Sequence changes in an antibody Fv designed against phosphoenolpyruvate–glycerone phosphotransferase

The target is a Terrabacteria group phosphoenolpyruvate–glycerone phosphotransferase, or possibly one domain of it: MVGLVIVSHSEKIAEGVRDLAKQIAGEAVRIEAAGGVADHKIGTDALRIEHAIRLADTGDGAVVLLDLGSAVLSTETALEFLDDARRGRVLIADAPLVEGTMTAAICASTGASLKEVVSAAKEACNANKL

Starting Fv, with heavy (HC) and light (LC) chains each numbered sequentially: VH: QVQLVQSGAEVKKPGASVKVSCKASGYTFKLYRMVWVRQAPGQGLEWMGDLLTVSGRTFYSENFKGRVTMTRDTSTSTVYMELSSLRSEDTAVYYCARLNISYNTTDHWGQGTLVTVSS VL: DIQMTQSPSSLSASVGDRVTITCQASQDIIFDLSWYQQKPGKAPKLLIYYANQLEDGVPSRFSGSGSGQDYTLTISSLQPEDFATYYCLQRSVRSMTFGQGTKLEIK

Predicted structure:
Amino acid sequence: MVGLVIVSHSEKIAEGVRDLAKQIAGEAVRIEAAGGVADHKIGTDALRIEHAIRLADTGDGAVVLLDLGSAVLSTETALEFLDDARRGRVLIADAPLVEGTMTAAICASTGASLKEVVSAAKEACNANKL
Amino acid sequence: QVQLVQSGAEVKKPGASVKVSCKASGYTFKLYRMVWVRQAPGQGLEWMGDLLTVSGRTFYSENFKGRVTMTRDTSTSTVYMELSSLRSEDTAVYYCARLNISYNTTDHWGQGTLVTVSS
Amino acid sequence: DIQMTQSPSSLSASVGDRVTITCQASQDIIFDLSWYQQKPGKAPKLLIYYANQLEDGVPSRFSGSGSGQDYTLTISSLQPEDFATYYCLQRSVRSMTFGQGTKLEIK
Repeated sequence: MVGLVIVSHSEKIAEGVRDLAKQIAGEAVRIEAAGGVADHKIGTDALRIEHAIRLADTGDGAVVLLDLGSAVLSTETALEFLDDARRGRVLIADAPLVEGTMTAAICASTGASLKEVVSAAKEACNANKL
Repeated sequence: QVQLVQSGAEVKKPGASVKVSCKASGYTFKLYRMVWVRQAPGQGLEWMGDLLTVSGRTFYSENFKGRVTMTRDTSTSTVYMELSSLRSEDTAVYYCARLNISYNTTDHWGQGTLVTVSS
Repeated sequence: DIQMTQSPSSLSASVGDRVTITCQASQDIIFDLSWYQQKPGKAPKLLIYYANQLEDGVPSRFSGSGSGQDYTLTISSLQPEDFATYYCLQRSVRSMTFGQGTKLEIK
């Protein structure tokens, strides 16, 4: 089952999005939060992201969801610490953080492939609130 | 204690190549990306590309793609930038800078290397 | 690439003046903006990151504001050592883009 990693510049945002997604998609989907830096400061921590990836990927890969575009830089750095096999099955979704995570989590819960989960996350950008 | 020490000034003819070095010390080299930025005389700053120090992977600016090569030697904590097919417009000060990924900042810069391209 | 348009290109001011420099992005970059000071013959020095966070060791007379596409650097009371060129920088994506710079000169 494809896992999810929730990256945010805020520790609390990453944890909240994870908690919401677990409630919606069920506990079978591995969803890990990697937000903030030491001392609860804003920022992104590549080592936290690496750890979250290792927990989320049980063999079927993981999808990373981000709050700000600059979190891509930290995520790319985190991927550098992984072996080639794991790195090849971790994808970054260019998606809204909250909506993308919810759609990705639901999609992953159905047993969908890594690419299908990424596509579901990206399509969340088309959802209107009004 | 973070230091980035660059190689000395160079004078080149059009069509040649230049390779600038940047030796890092005072921090864990693998935890940071290295950025190359140049500044032509009297001009602003121009990003050339990034190097991911663990793998040696690079992301180049489209303006330099095909002419720039960035490499590193992890055993000496040194990065290199090589620019080929030099033109007079490539006359500039070339900087290496450390990207602090946690805050998305170029927080430490090398002293700069003047490369002069003249016939 | 994201274009960064900095205003003004140059500015003359006196010691003690309040100075503002603006930077406009061609698309929304939210918070991923930093400000740098560069003196002649020196490397750039980081002042502000995440639009409004002061780097350690930078005097409190420097401040940043803005979000989205529009950003401002303010020097509340100009000092003799503040005469320099100032650059904004975006890195909300893989590519890095500087503003063209603002040269701050003594009046």

All structures and effects on binding are computed, not measured.

Round 1 tests HC S55->N + I101->H + N104->H. In the parent, here the starting Fv, S55 hydrogen-bonds to target E80, I101 lies against target S74 and T77, and N104 meets target S70. Given these changes, predicted binding drops. H104 gains a hydrogen bond to target T44, but N55 keeps only its side-chain bond to E80, and H101 loses the isoleucine's packing. That nonpolar contact may be worth more than the added bond.

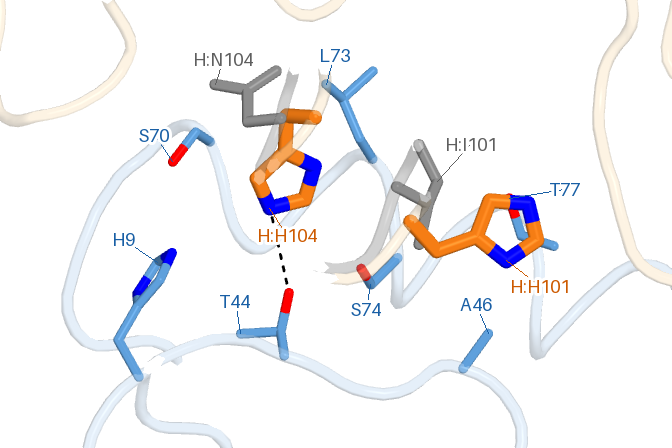
HC I101->H + N104->H near target T44, S70, S74 and T77, with old side chains gray, new ones orange and target residues blue. Dashes in these pictures mark polar contacts in a single prediction; only those that persist from model to model count as bonds in the text.

Round 2 makes HC R33->I + S55->T + N104->D and LC F31->W. R33 forms a salt bridge with target E76, while S55, N104 and F31 contact target E80, S70 and L68, respectively. Modelled affinity decreases relative to the parent. I33 trades the bridge for contact with target L73, and W31 extends to target H9 and I42. D104 only grazes the surface and HC I101 loses its packing on target S74, losses that may offset the larger ring.

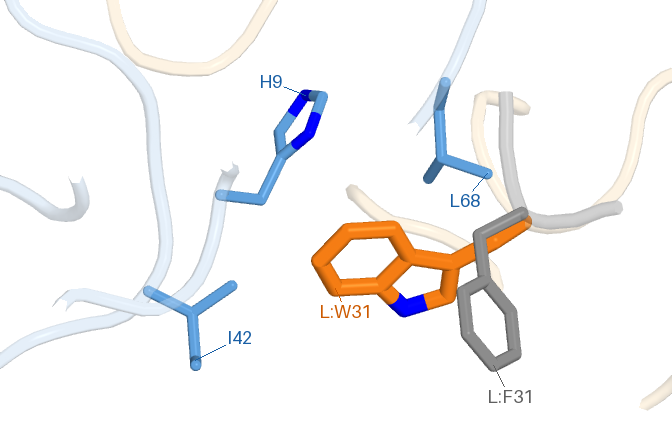
LC F31->W beside target H9, I42 and L68.

Round 3 changes only HC R33->Y, replacing the arginine paired with target E76. Predicted binding improves over the parent, and the change is carried forward. Y33 rests against target T77 and hydrogen-bonds to it, while HC I101 gains contact with target A46. A ring probably suits this partly nonpolar helix face better than a flexible cation, especially as LC R94 still pairs with E76.

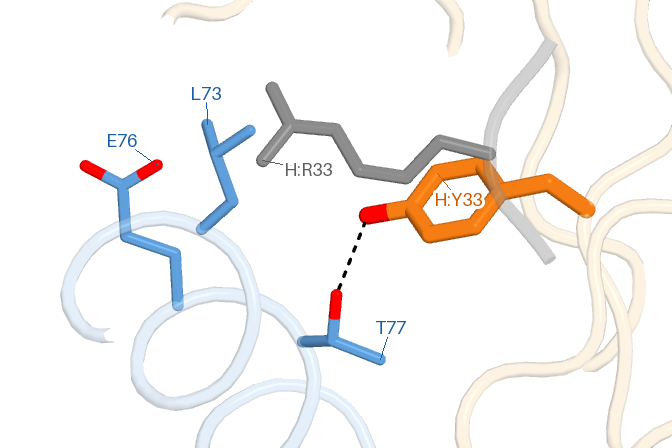
HC R33->Y with target L73, E76 and T77.

Round 4 assesses HC L52->Q + Y103->F and LC R91->K. L52 lies against target T77 and E80, Y103 against target V37, and R91 against target L73. Binding is computed to be stronger than the parent's, and all three changes are kept. F103 retains V37, Q52 and K91 make only light contact, and HC Y33 shifts from T77 to L73. HC K30 also reaches target F81. The gain may reflect this resettling, but no single change can be credited.

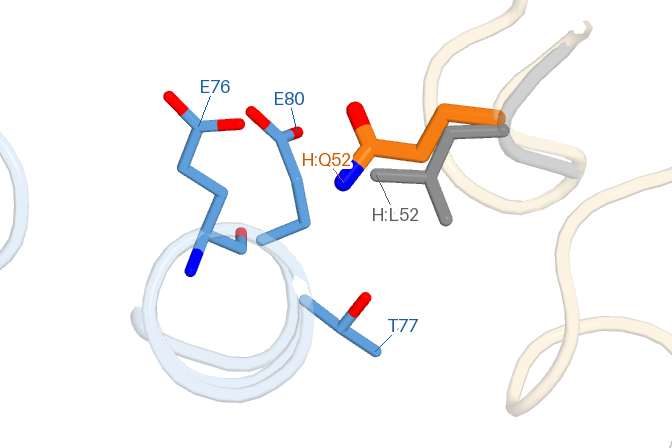
HC L52->Q near target E76, T77 and E80, with the old binder superposed on the new pose.

Round 5 introduces HC Q52->T + I101->H and LC V93->I. Q52 skims target E76, T77 and E80, I101 covers target L73, S74 and T77, and V93 fits against target G69 and V72. Expected binding drops sharply. H101 keeps those contacts and adds hydrogen bonds to S74, T52 only brushes E80, and I93 loses G69. Glycine leaves the target backbone exposed, and the longer isoleucine may fit that shallow spot poorly.

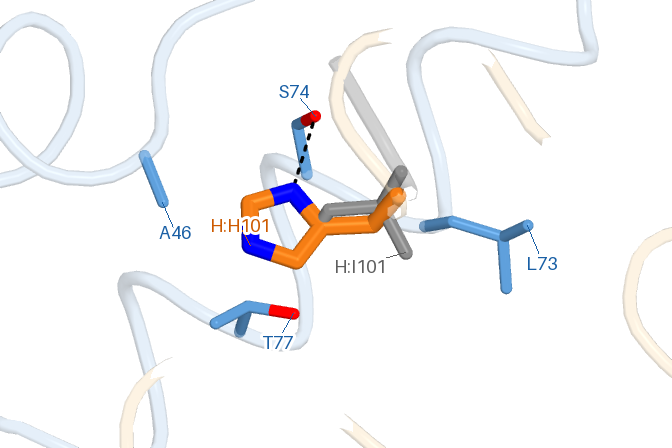
HC I101->H among target A46, L73, S74 and T77.

Round 6 combines HC I101->H + F103->H with LC F31->I + V93->G. I101 and V93 sit on the target's G69–T77 helical stretch, F103 on target V37, and F31 on target H9 and L68. Predicted affinity decreases greatly relative to the parent. H101 loses T77, H103 leaves V37, I31 scarcely reaches L68, and G93 has no stable contact. HC S102 also loses its hydrogen bonds to target T44. Smaller or more polar side chains probably give up too much hydrophobic burial.

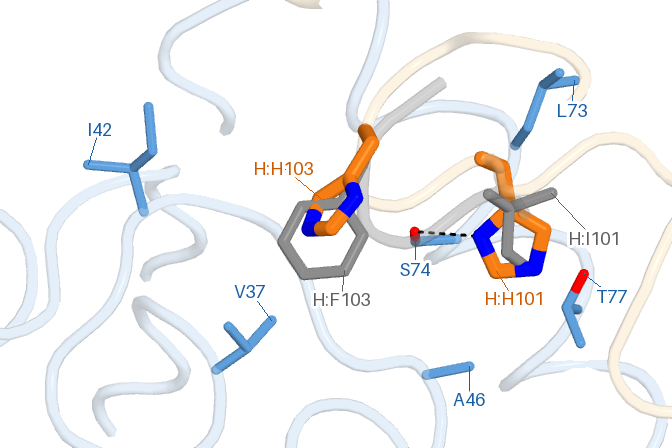
HC I101->H + F103->H with target V37, I42, L73, S74 and T77.

Round 7 tries HC F103->W and LC Y50->F + V93->A + R94->P. F103 contacts target V37, Y50 covers target H9, I42 and G43, V93 meets target G69 and V72, and R94 pairs with target E76. Modelled binding deteriorates markedly versus the parent. W103 takes over Y50's patch, F50 moves to target L68, A93 loses G69, and proline cannot form the salt bridge. The larger ring may crowd its neighbour, though the lost charge pair could matter as much.

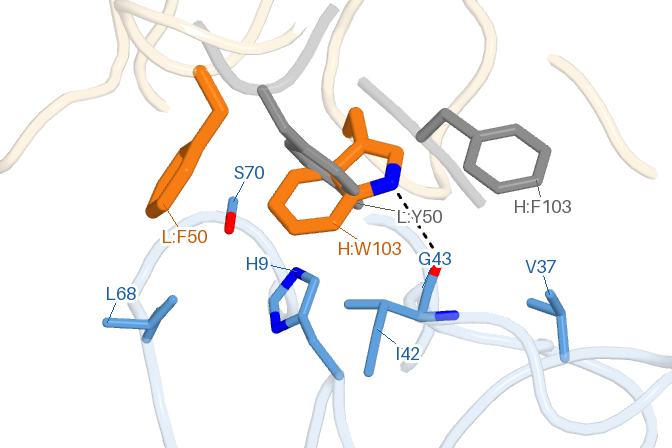
HC F103->W and LC Y50->F around target H9, V37, I42, G43 and L68.

Round 8 examines HC N104->D + T106->L and LC D32->N + Y50->W. N104 rests on target S70, D32 hydrogen-bonds to it, Y50 covers target H9, I42 and G43, and T106 has no stable target contact. Predicted binding is stronger than the parent's, so this variant becomes the parent. W50 lies against H9 and I42, and HC I101 gains a backbone hydrogen bond to target T44. D104 and N32 only brush S70, and L106 remains off the target. The indole and the extra bond may secure this target loop, although the changes are not separated.

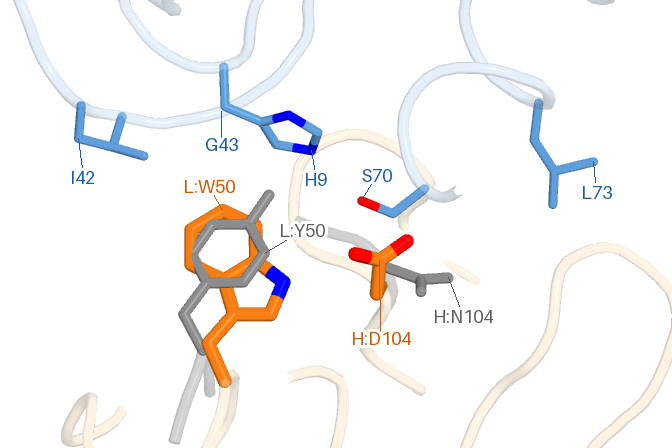
LC Y50->W and HC N104->D near target H9, I42, G43 and S70.

Round 9 makes HC R57->L + D104->S and LC K91->L. R57 has no lasting target contact, while D104 and K91 lightly touch target S70 and L73, respectively. Computed binding drops steeply. S104 still grazes S70, and neither leucine engages the target. LC V93 loses target G69 and V72, and LC R94 loses its salt bridge, suggesting indirect damage through displacement of that loop.

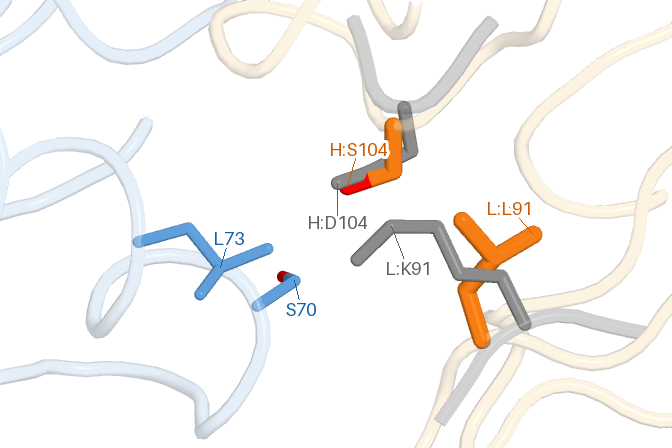
HC D104->S and LC K91->L near target S70 and L73.

Round 10 tests HC Q52->H + D104->N and LC K91->R. Q52 skims target E76, T77 and E80, D104 target S70, and K91 target L73. Predicted affinity decreases substantially relative to the parent. H52 and R91 settle against E80 and L73, and N104 still brushes S70, but LC V93 again leaves target G69 and V72. Closer contact at these peripheral positions apparently does not compensate.

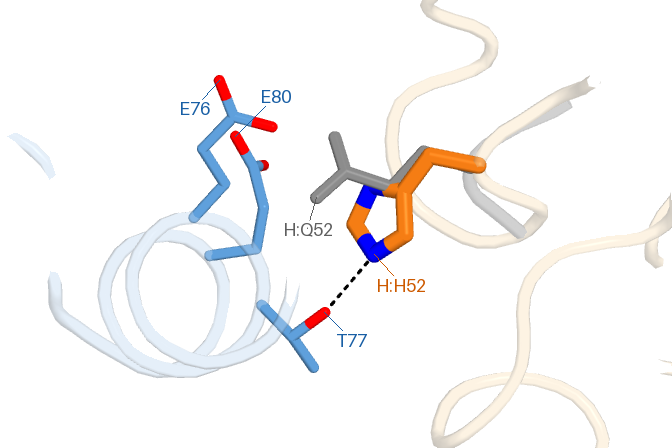
HC Q52->H with target E76, T77 and E80.

Round 11 makes the single change LC V93->T, at the valine resting on target G69 and V72. Expected binding deteriorates severely versus the parent. T93 makes no stable contact, and neighbouring LC R94 loses its bridge to target E76. Threonine has nearly the shape of valine, so its hydroxyl is probably ill suited to this nonpolar spot. Together with the isoleucine, glycine and alanine variants, this suggests that both size and hydrophobicity matter.

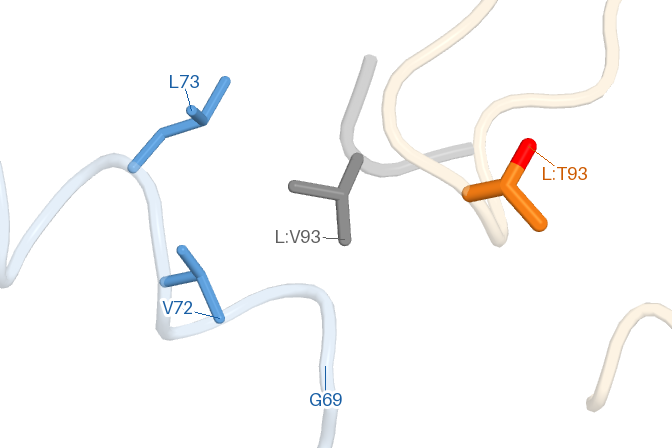
LC V93->T beside target G69, V72 and L73.

Round 12 assesses HC Q52->F + I101->L + F103->Y and LC W50->Y. Q52 skims target E76, T77 and E80, and I101 covers target L73, S74 and T77 while bonding to target T44. F103 meets target V37, and W50 target H9 and I42. Modelled binding is far weaker than the parent's. F52 spreads over target T77, E80 and F81, while HC K30, V54 and S55 lose packing there, perhaps crowded out. L101 loses the T44 bond, Y50 exchanges H9 for target G43, and Y103 keeps V37.

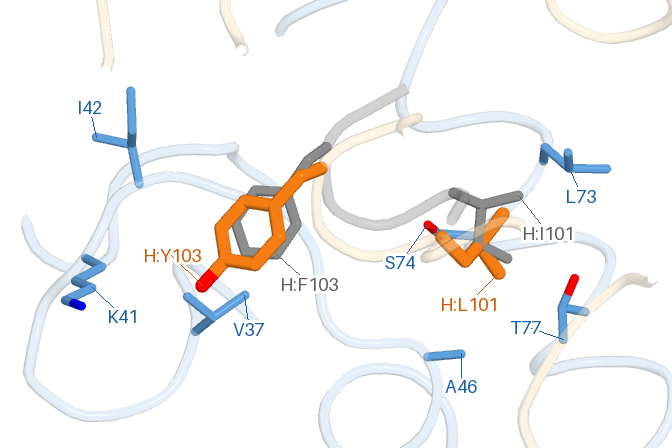
HC I101->L + F103->Y with target V37, L73, S74 and T77.

Round 13 changes HC K30->T, where the lysine lies against target F81. Predicted binding stays about level, and the parent is retained. T30 makes the same contact, so neither lysine's charge nor its length seems necessary.

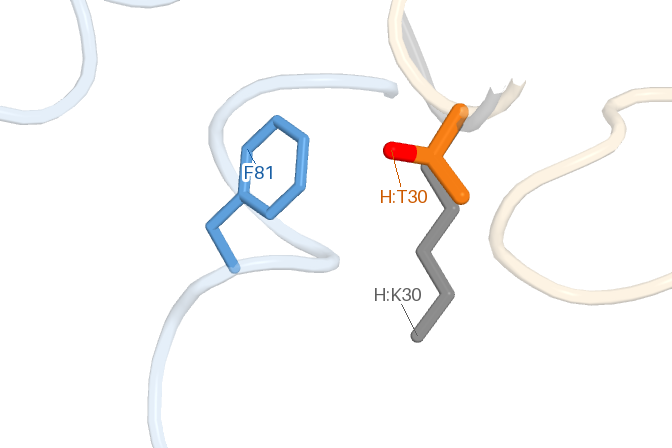
HC K30->T beside target F81.

Round 14 combines HC K30->V + S102->N with LC F31->Y + R94->T. K30 contacts target F81, S102 hydrogen-bonds to the target T44 backbone, F31 meets target L68, and R94 pairs with target E76. Computed affinity decreases sharply relative to the parent. V30 keeps F81, but Y31 and T94 disengage. N102 still bonds to T44, although the backbone pairing disappears, as does the bond from HC I101. Losing these anchors along with the salt bridge plausibly explains the decline.

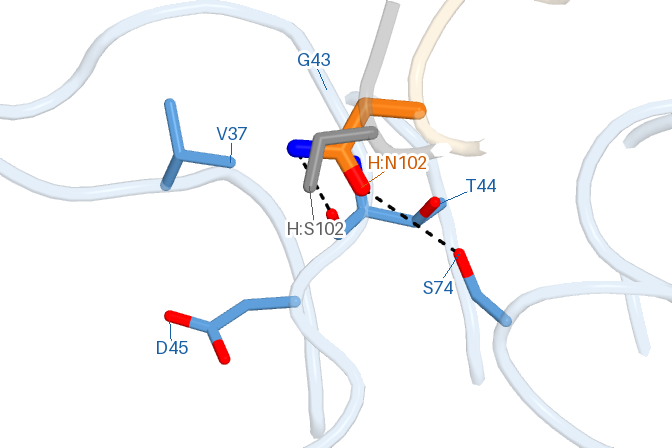
HC S102->N near target G43, T44 and D45.

Round 15 introduces HC Y33->H + S102->G + D104->H. Y33 rests on target L73, S102 bonds to target T44, and D104 brushes target S70. Predicted binding deteriorates greatly versus the parent. The histidines add hydrogen bonds to target T77 and S70, but G102 and HC I101 both lose theirs to T44. Glycine lacks the hydroxyl and may loosen the loop.

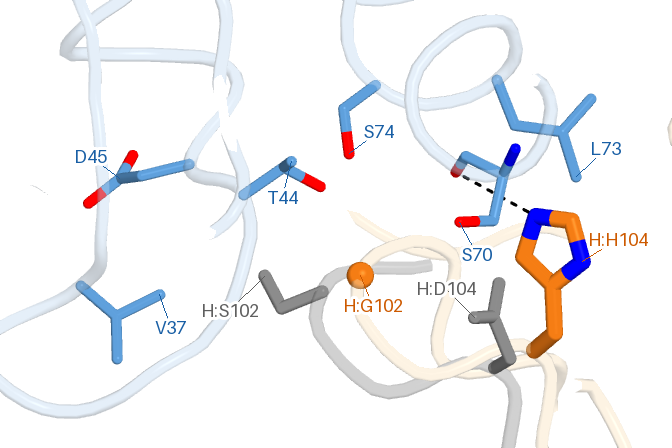
HC S102->G + D104->H near target T44, S70 and L73.

The best design comes from round 8 and carries HC R33->Y + L52->Q + Y103->F + N104->D + T106->L and LC D32->N + Y50->W + R91->K. It is predicted to bind far better than the starting Fv, with a confidently modelled interface: VH: QVQLVQSGAEVKKPGASVKVSCKASGYTFKLYYMVWVRQAPGQGLEWMGDLQTVSGRTFYSENFKGRVTMTRDTSTSTVYMELSSLRSEDTAVYYCARLNISFDTLDHWGQGTLVTVSS VL: DIQMTQSPSSLSASVGDRVTITCQASQDIIFNLSWYQQKPGKAPKLLIYWANQLEDGVPSRFSGSGSGQDYTLTISSLQPEDFATYYCLQKSVRSMTFGQGTKLEIK

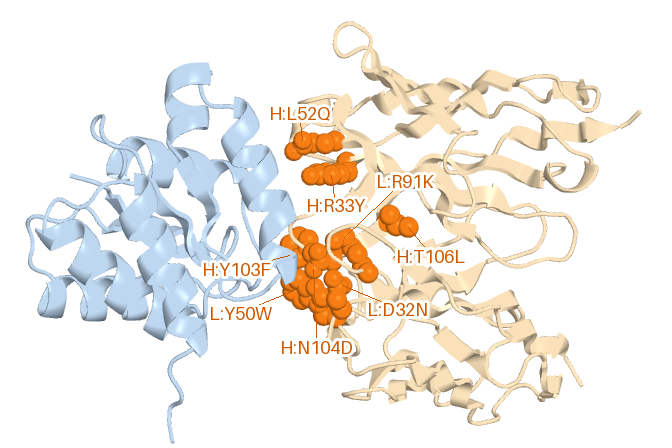
The final complex, with the target pale blue, the binder pale orange and side chains that differ from the start as orange spheres.

For this target, the predictions favor nonpolar packing along the helical face, with valine at LC 93 on target G69 and V72, tyrosine at HC 33 on target L73, and isoleucine at HC 101 across target L73, S74 and T77. On the target loops they favor aromatic rings: HC F103 on V37, LC W50 on H9 and I42, and LC F31 on L68. The polar anchors to preserve are the hydrogen bonds from HC I101 and S102 to target T44 and the salt bridge from LC R94 to target E76. At the edge, HC L31 covers target L47 and F81, HC V54 and S55 meet target E80, and HC 30 accepts lysine or threonine.

The clearest thing to avoid is a polar side chain at LC 93. Histidine at HC 101 or 104, rings at HC 52, and replacements of HC S102, LC K91 or LC R94 also look unfavorable, though they were tested only in combinations. Added hydrogen bonds repeatedly fail to raise predicted binding when existing packing or anchors are lost.